# Minibinder design against a Lactobacillus HTH LytTR-type domain-containing protein

Target sequence: MQVEFKQDKQLKEDQLIIKAKKLTPEIEAALAFLEEKMAQKITVYQGSDVIILPLTSILFFETSDRHVWAHDREGSYLVKQTLRQLEANLPSDFDRASKSALVNCRQINAVKRSIMGCELGFTASYKKVFVSRRYYQTLISHLHEMR

Starting binder: NELVEELVKAVSELMDEIDESDDDPEAMKKVVKRLEKVLKLFEDGDKDFEVEASFEGVIETVSLKEFVDLIRSYIKFVKKEIEEDEEEEEEEEQ

Predicted starting complex, target first:
């Protein structure tokens, strides 16, 4: 098996391509290892349990009762970072909905406008996040760019 | 009812003032208290009376009861925002 690196400055996103005559167990293992290493993850807590979640599964982070919570479709989990720390380190898919919430824009599937502001809905979830008037324009522009 | 219309206008102005006080949790708390006082004036109003309000081109006609419930939800949200601002100030002072 040969390994090559080819630089292509025309790419908008990096690509990892394995070319083979057939999918072998060794190639399957290599793909799984690379996917695990390249996936962005976050450590969260539920009681005494330590749980590692993929960032792609997170719907939003919010502050509640002086704690930061990560929300996915299954539940909510304690995060031992502030929203400010999360904002500094999260991929650009995450954006501020308010001072108390960071949302995964790739997971938003509904924007409900009302006289008090905007409420976000998420794919296959009952959970919702309110968007403050301050952040509304920036967030809507970001969603528009992502289509 | 002309009084209800004046109270709806006052609510809108207080919401704008909350937005302007964004970086000052003590100022936001004072505006929230004023907003809560304004809502108490609606407590005995005709709950079926319809009011008109708008947000960025969205114009809704809602009952007075629905309007009061929306403002209470907004107040709860703003209180969470104040809590986050206070936590940030505590971190900066450390």
């Amino acid at each position: 098996m040969q390994v090559e690196f080819k630089q292509d400055k025309q790419l908008k996103e990096d690509q990892l391509i394995i070319k083979a005559k057939k999918l072998t167990p060794e190639i399957e293992a290599a793909l799984a290892f690379l996917e695990e290493k390249m996936a962005q993850k976050i450590t969260v807590y539920q009681g005494s349990d330590v749980i590692i979640l993929p960032l792609t599964s997170i719907l939003f982070f919010e502050t509640s009762d002086r704690h930061v919570w990560a929300h996915d479709r299954e539940g909510s989990y304690l995060v031992k970072q502030t929203l400010r720390q999360l904002e500094a380190n999260l991929p650009s898919d995450f954006d501020r909905a308010s001072k108390s919430a960071l949302v995964n824009c790739r997971q938003i599937n509904a924007v409900k406008r009302s006289i008090m502001g905007c409420e976000l809905g998420f794919t296959a979830s009952y959970k919702k996040v309110f968007v403050s008037r301050r952040y509304y324009q920036t967030l809507i522009s970001h969603l528009h760019e992502m289509r | 009812n002309e009084l209800v219309e004046e109270l709806v206008k006052a609510v809108s102005e207080l919401m704008d003032e909350i937005d302007e006080s964004d970086d000052d949790p003590e100022a936001m708390k004072k505006v929230v208290k004023r907003l809560e006082k304004v809502l108490k004036l609606f407590e005995d109003g005709d709950k079926d009376f319809e009011v008109e309000a708008s947000f960025e081109g969205v114009i809704e006609t809602v009952s007075l009861k629905e309007f009061v419930d929306l403002i209470r939800s907004y107040i709860k949200f703003v209180k969470k925002e104040i809590e986050e601002d206070e936590e940030e100030e505590e971190e900066e002072e450390q």

All structures and effects on binding described here are a prediction model's estimates, not measurements.

## The third helix and the loops

In trial 1, binder Phe77 to Asn lowered predicted affinity relative to the starting design, which remained the reference. The ring, on the third helix, had rested against target Ser98, Phe130 and Ser132. With a small polar amide there, the complex could not be placed reliably, suggesting that the ring helped seat the binder.

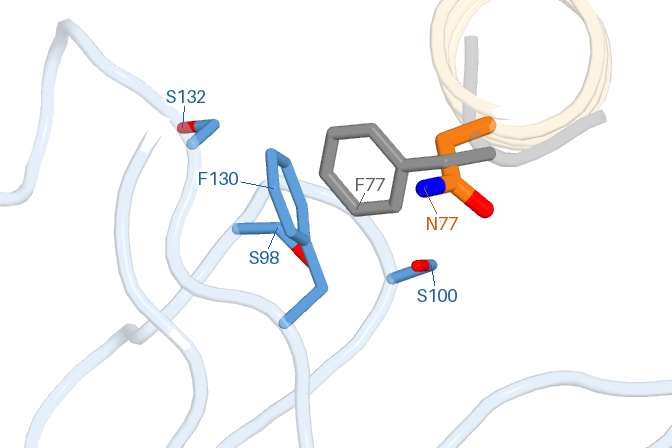
Phe77 to Asn near target Ser98, Ser100, Phe130 and Ser132, with the old side chain gray, the new one orange and target residues blue. Here and below, any dashes link polar atoms that lie close in one sampled model; the text counts only contacts that most of the models share.

Trial 2, Asp22 to Pro, roughly matched the reference in predicted binding and was not kept. This loop aspartate had formed salt bridges with target Lys99 and Arg134 and a backbone hydrogen bond to Lys99. Proline made no lasting contact, so those interactions appeared dispensable, or were offset by new ones such as binder Leu70 against target Phe130.

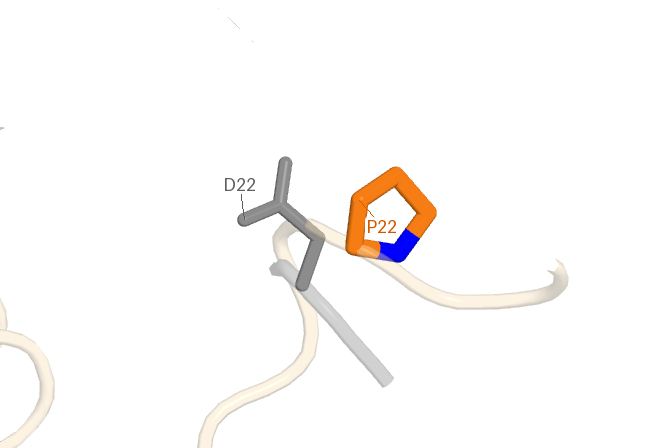
Asp22 to Pro, with the old binder laid onto the new pose and no target residue close enough to draw.

Under Gly45 to Glu, trial 3, modelled binding was preserved. Neither residue engaged the target from this loop, which probably left the added charge little to act on. The reference stayed.

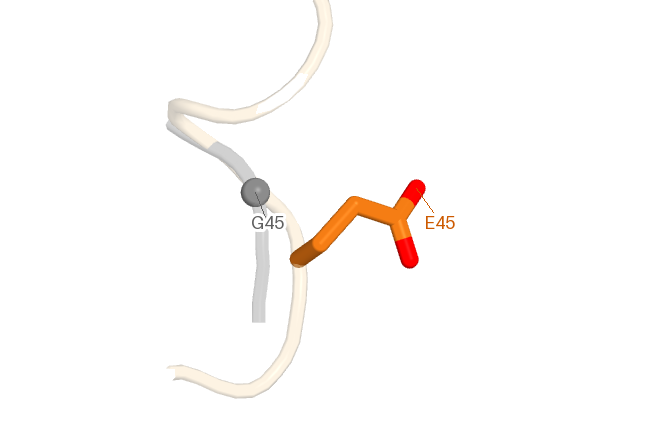
Gly45 to Glu, with no target residue close enough to draw.

## Around target Arg113, Met116 and Arg133

With Met15 to Leu in trial 4, predicted affinity held steady, and the mutation was set aside. On the first helix, leucine retained methionine's contact with target Met116 and also reached Arg133. Either hydrophobic side chain seemed adequate in this setting.

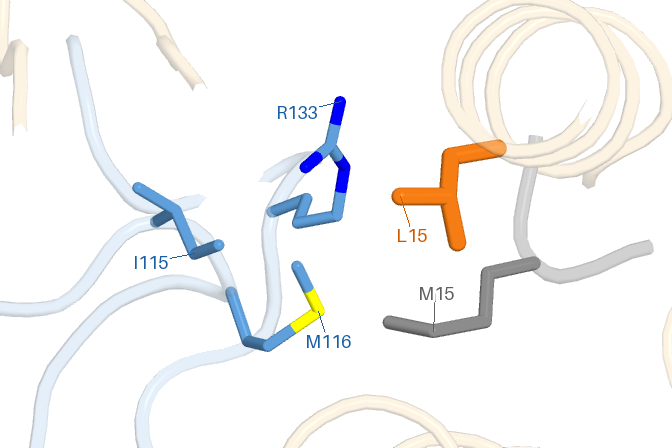
Met15 to Leu beside target Ile115, Met116 and Arg133.

Trial 5 combined Asp23 to Tyr with Glu83 to Tyr; the pair was predicted to bind about as well as the reference and was not adopted. Both acids had only grazed the target. Tyr23, in a loop, lay against target Ser132 and Arg133, and Tyr83, on the third helix, against target Thr63 and Arg66. However, binder Asp22 lost its bonds to target Lys99, so gains and losses may have cancelled.

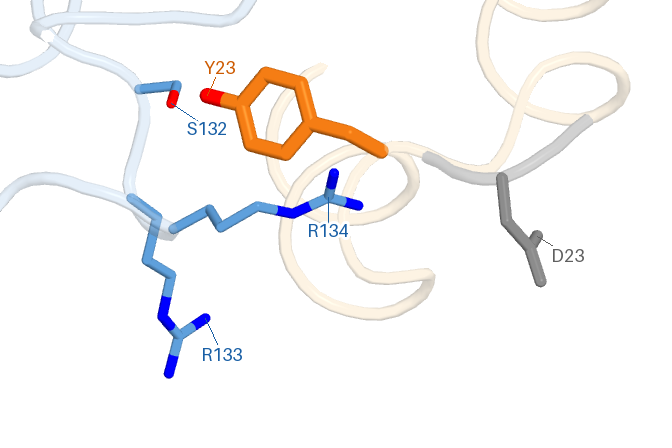
Asp23 to Tyr near target Ser132, Arg133 and Arg134, with the old binder laid onto the new pose.

Under Val58 to Glu, trial 6, computed binding was essentially unchanged, as was the reference. This second-strand position still touched target Arg113 and gained a salt bridge to it, while binder Glu60 left target Ile115. Surface ion pairs compete with water, which may explain why the new one bought nothing.

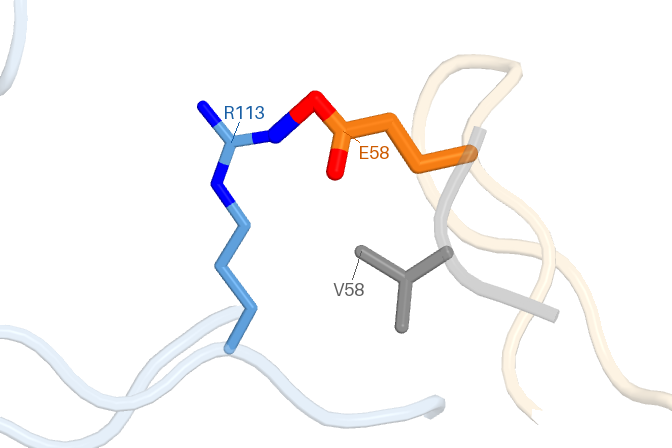
Val58 to Glu beside target Arg113.

## Along the third helix

With Phe77 to Leu in trial 7, predicted affinity slipped, and phenylalanine stayed. As with asparagine, no dependable binding arrangement emerged. Hydrophobicity alone therefore seemed insufficient: the surface around target Ser98, Phe130 and Ser132 probably needed the size and flat face of a ring.

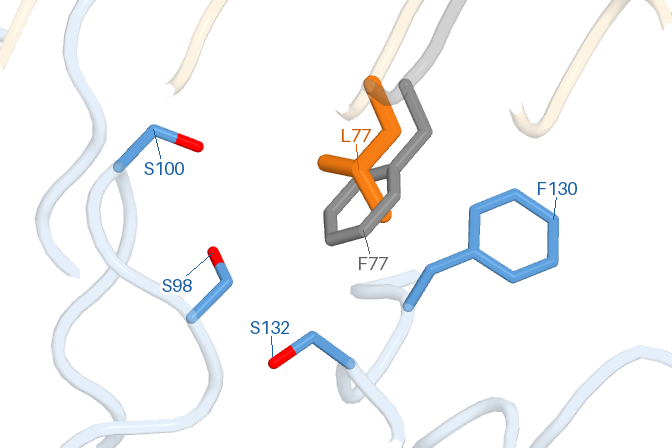
Phe77 to Leu near target Ser98, Ser100, Phe130 and Ser132.

Trial 8, Leu70 to Asn with Glu84 to Gln, outperformed the reference in predicted binding and replaced it. Asn70 kept leucine's contact with target Met116 but gave up Ile115. Glu84 had touched only target Lys99, whereas Gln84 also met Ser100 and hydrogen-bonded to Thr63. The neutral amide may have suited these hydroxyl-bearing neighbors, though neither mutation was tested alone.

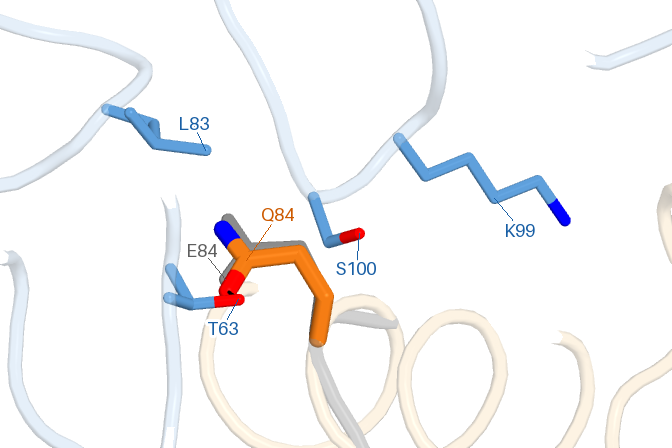
Glu84 to Gln among target Thr63, Leu83, Lys99 and Ser100.

Under Glu83 to Asp, trial 9, modelled binding was preserved, and the mutation was not carried forward. Glutamate had only brushed target Arg66 and the shorter acid made no persistent contact, so there was apparently little to lose.

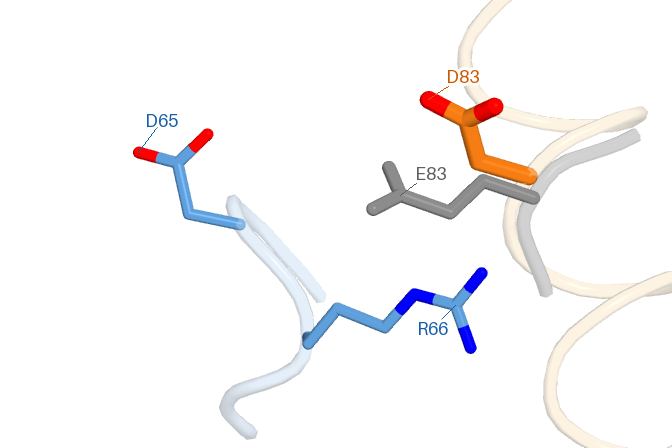
Glu83 to Asp near target Asp65 and Arg66.

With Glu87 to Leu in trial 10, predicted affinity climbed sharply, giving a new reference. Leucine gave up the salt bridge to target Arg66 but still lay against that residue. Binder Lys80 settled against target Glu62, and binder Glu83 hydrogen-bonded to the backbone of target Asp65 despite their like charges. Leucine may have covered arginine's aliphatic stem and steadied the helix in an acid-rich stretch.

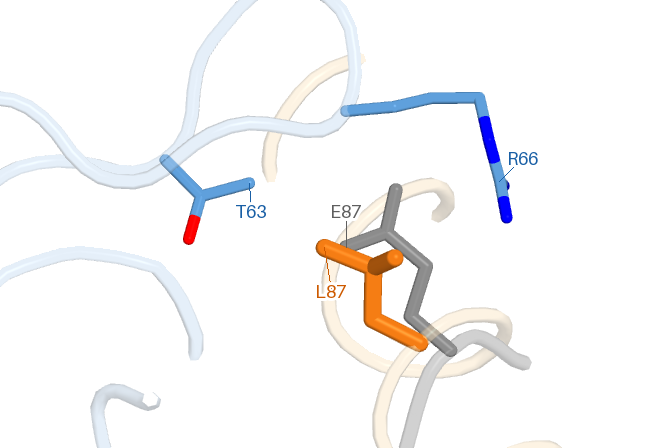
Glu87 to Leu near target Thr63 and Arg66.

## The strands and the third helix

Trial 11, Phe55 to Tyr, surpassed the reference in predicted binding and took its place. In that reference, this first-strand ring had touched only target Ile115. Tyrosine kept that contact, reached target Gly117 and hydrogen-bonded to target Arg133. Its hydroxyl plausibly added a polar anchor without sacrificing the ring's fit.

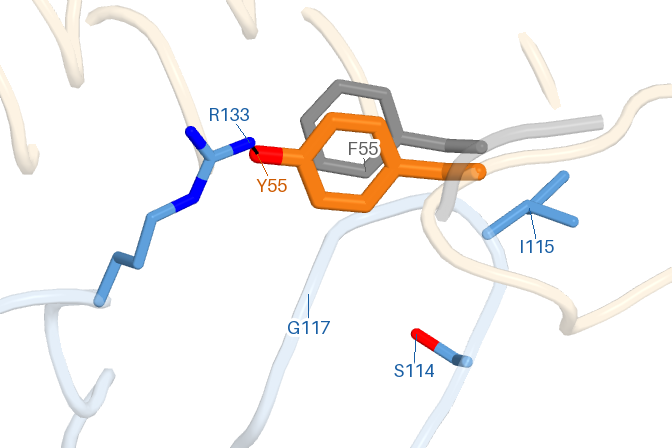
Phe55 to Tyr among target Ser114, Ile115, Gly117 and Arg133.

Under Val58 to Glu with Phe77 to Asn, trial 12, modelled binding was impaired, and both were discarded. Valine had touched target Arg113 and Ser114, but glutamate only skimmed Arg113. Asn77 retained target Phe130 while losing Ser98 and Ser132. Trial 1 made the missing ring the likelier cause, although position 58 could have contributed.

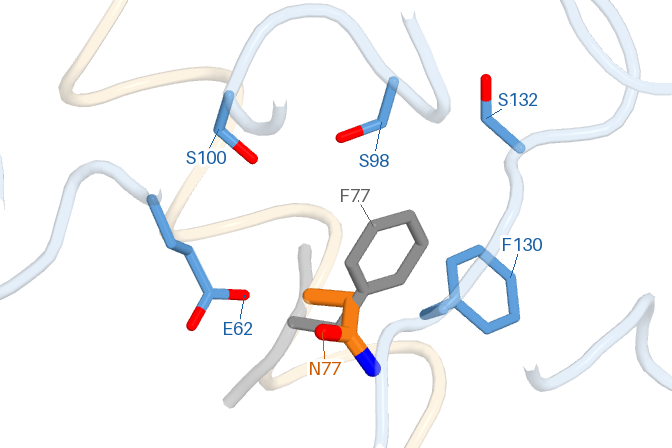
Phe77 to Asn near target Glu62, Ser98, Ser100, Phe130 and Ser132.

With Val58 to Glu and Glu83 to Asp in trial 13, predicted affinity fell, so the reference stood. Glu58 traded valine's close fit against target Arg113 and Ser114 for a salt bridge to Arg113. Asp83 kept glutamate's hydrogen bonds to the backbone of target Asp65 and Arg66. Elsewhere, binder Glu56 lost its backbone hydrogen bond to target Arg113, and binder Glu81 loosened against target Ser98. Each mutation had been neutral alone in earlier references, so either the pairing or the altered surroundings may have mattered.

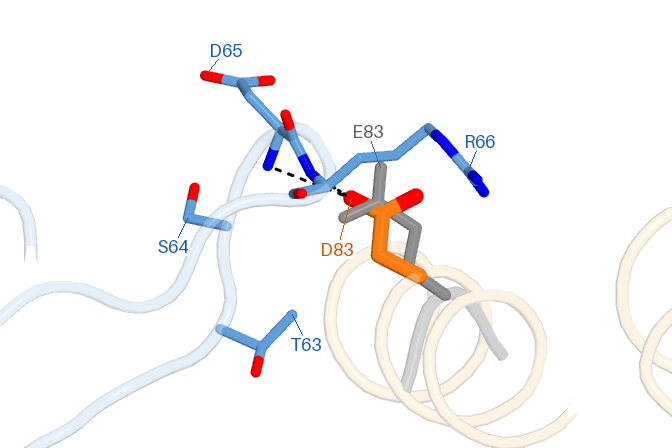
Glu83 to Asp near target Thr63, Ser64, Asp65 and Arg66.

## The first and third helices

Trial 14, Asp19 to Glu with Glu88 to Leu, outperformed the reference in predicted binding and succeeded it. On the first helix, the longer Glu19 exchanged a salt bridge with target Arg133 for a hydrogen bond to its backbone. Leu88 dropped salt bridges to target Arg84 and Arg96 but stayed against Arg84, while binder Glu91 gained a hydrogen bond to target Thr82. Leucine beside arginine echoed trial 10, but the credit could not be divided between the mutations.

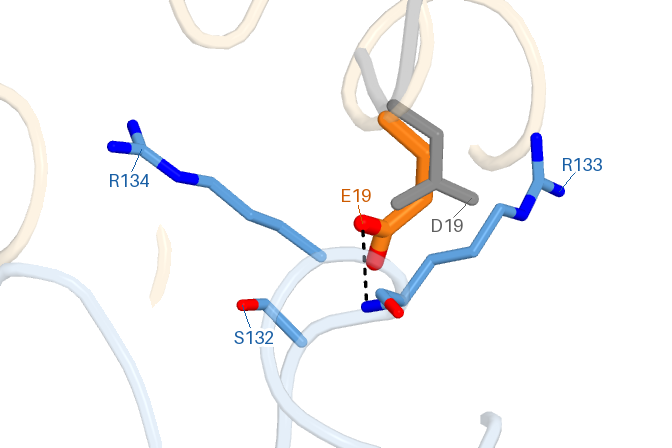
Asp19 to Glu near target Ser132, Arg133 and Arg134.

Under Met15 to Leu, trial 15, computed binding was impaired, and methionine stayed. Leucine still touched target Met116, but binder Asp16 lost its salt bridge to target Arg133, and binder Glu19 switched from that arginine's backbone to a salt bridge. Since the same mutation was neutral in trial 4, its cost probably depended on the surrounding contacts.

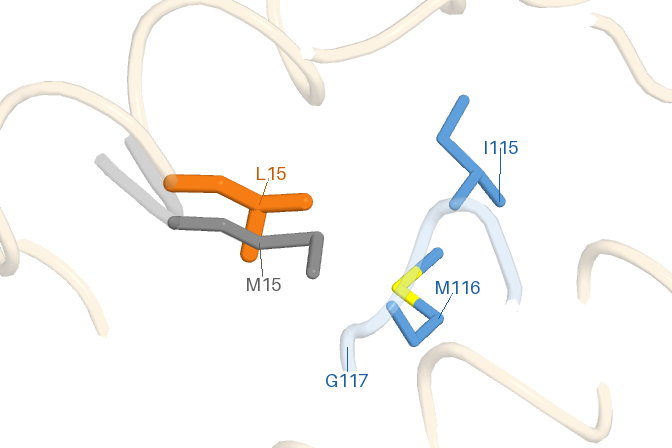
Met15 to Leu near target Ile115, Met116 and Gly117.

With Tyr74 to Asn in trial 16, predicted affinity dropped steeply, and the mutation was rejected. This third-helix ring had spanned target Met116 and Phe130. Asparagine offered only a hydrogen bond to the Met116 backbone, and binder Met15 also lost contact with Met116. The ring probably held together a hydrophobic cluster that a small amide could not.

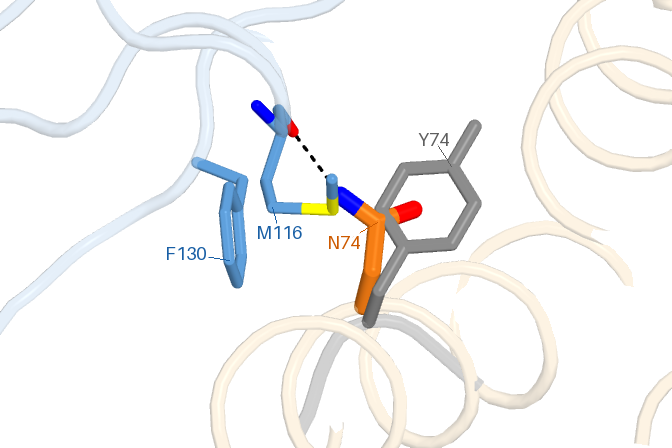
Tyr74 to Asn beside target Met116 and Phe130.

## The whole interface

The best design came from trial 14 and was predicted to bind far better than the start. It carried Asp19 to Glu, Phe55 to Tyr, Leu70 to Asn, Glu84 to Gln, Glu87 to Leu and Glu88 to Leu.

Final binder: NELVEELVKAVSELMDEIEESDDDPEAMKKVVKRLEKVLKLFEDGDKDFEVEASYEGVIETVSLKEFVDNIRSYIKFVKKEIEQDELLEEEEEQ

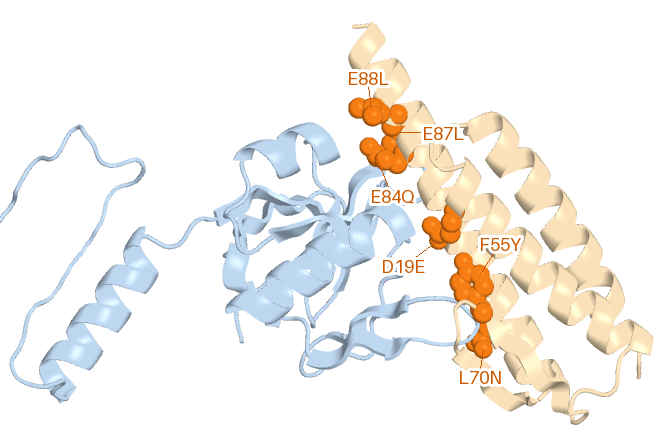
The final complex, with the target pale blue, the binder pale orange and side chains that differ from the start as orange spheres.

The predictions favored aromatic rings at binder positions 74 and 77, covering target Met116, Phe130 and Ser98, and tyrosine at 55, linking target Ile115 to Arg133. Met15 and Val58 were the safer choices beside target Met116 and Arg113. Leucine was strongly preferred to glutamate at 87, against target Arg66. Glu19, Asn70, Gln84 and Leu88 were favored only as members of pairs. Binder Lys80 and Glu81 supplied polar contacts to target Glu62 and to Ser98 through Ser100, but were never varied.

The predictions argued against smaller, nonaromatic side chains at 74 or 77, and against adding acids simply because the target displays arginines. A close fit against those arginines, with well-placed hydrogen bonds, appeared to matter more than extra salt bridges.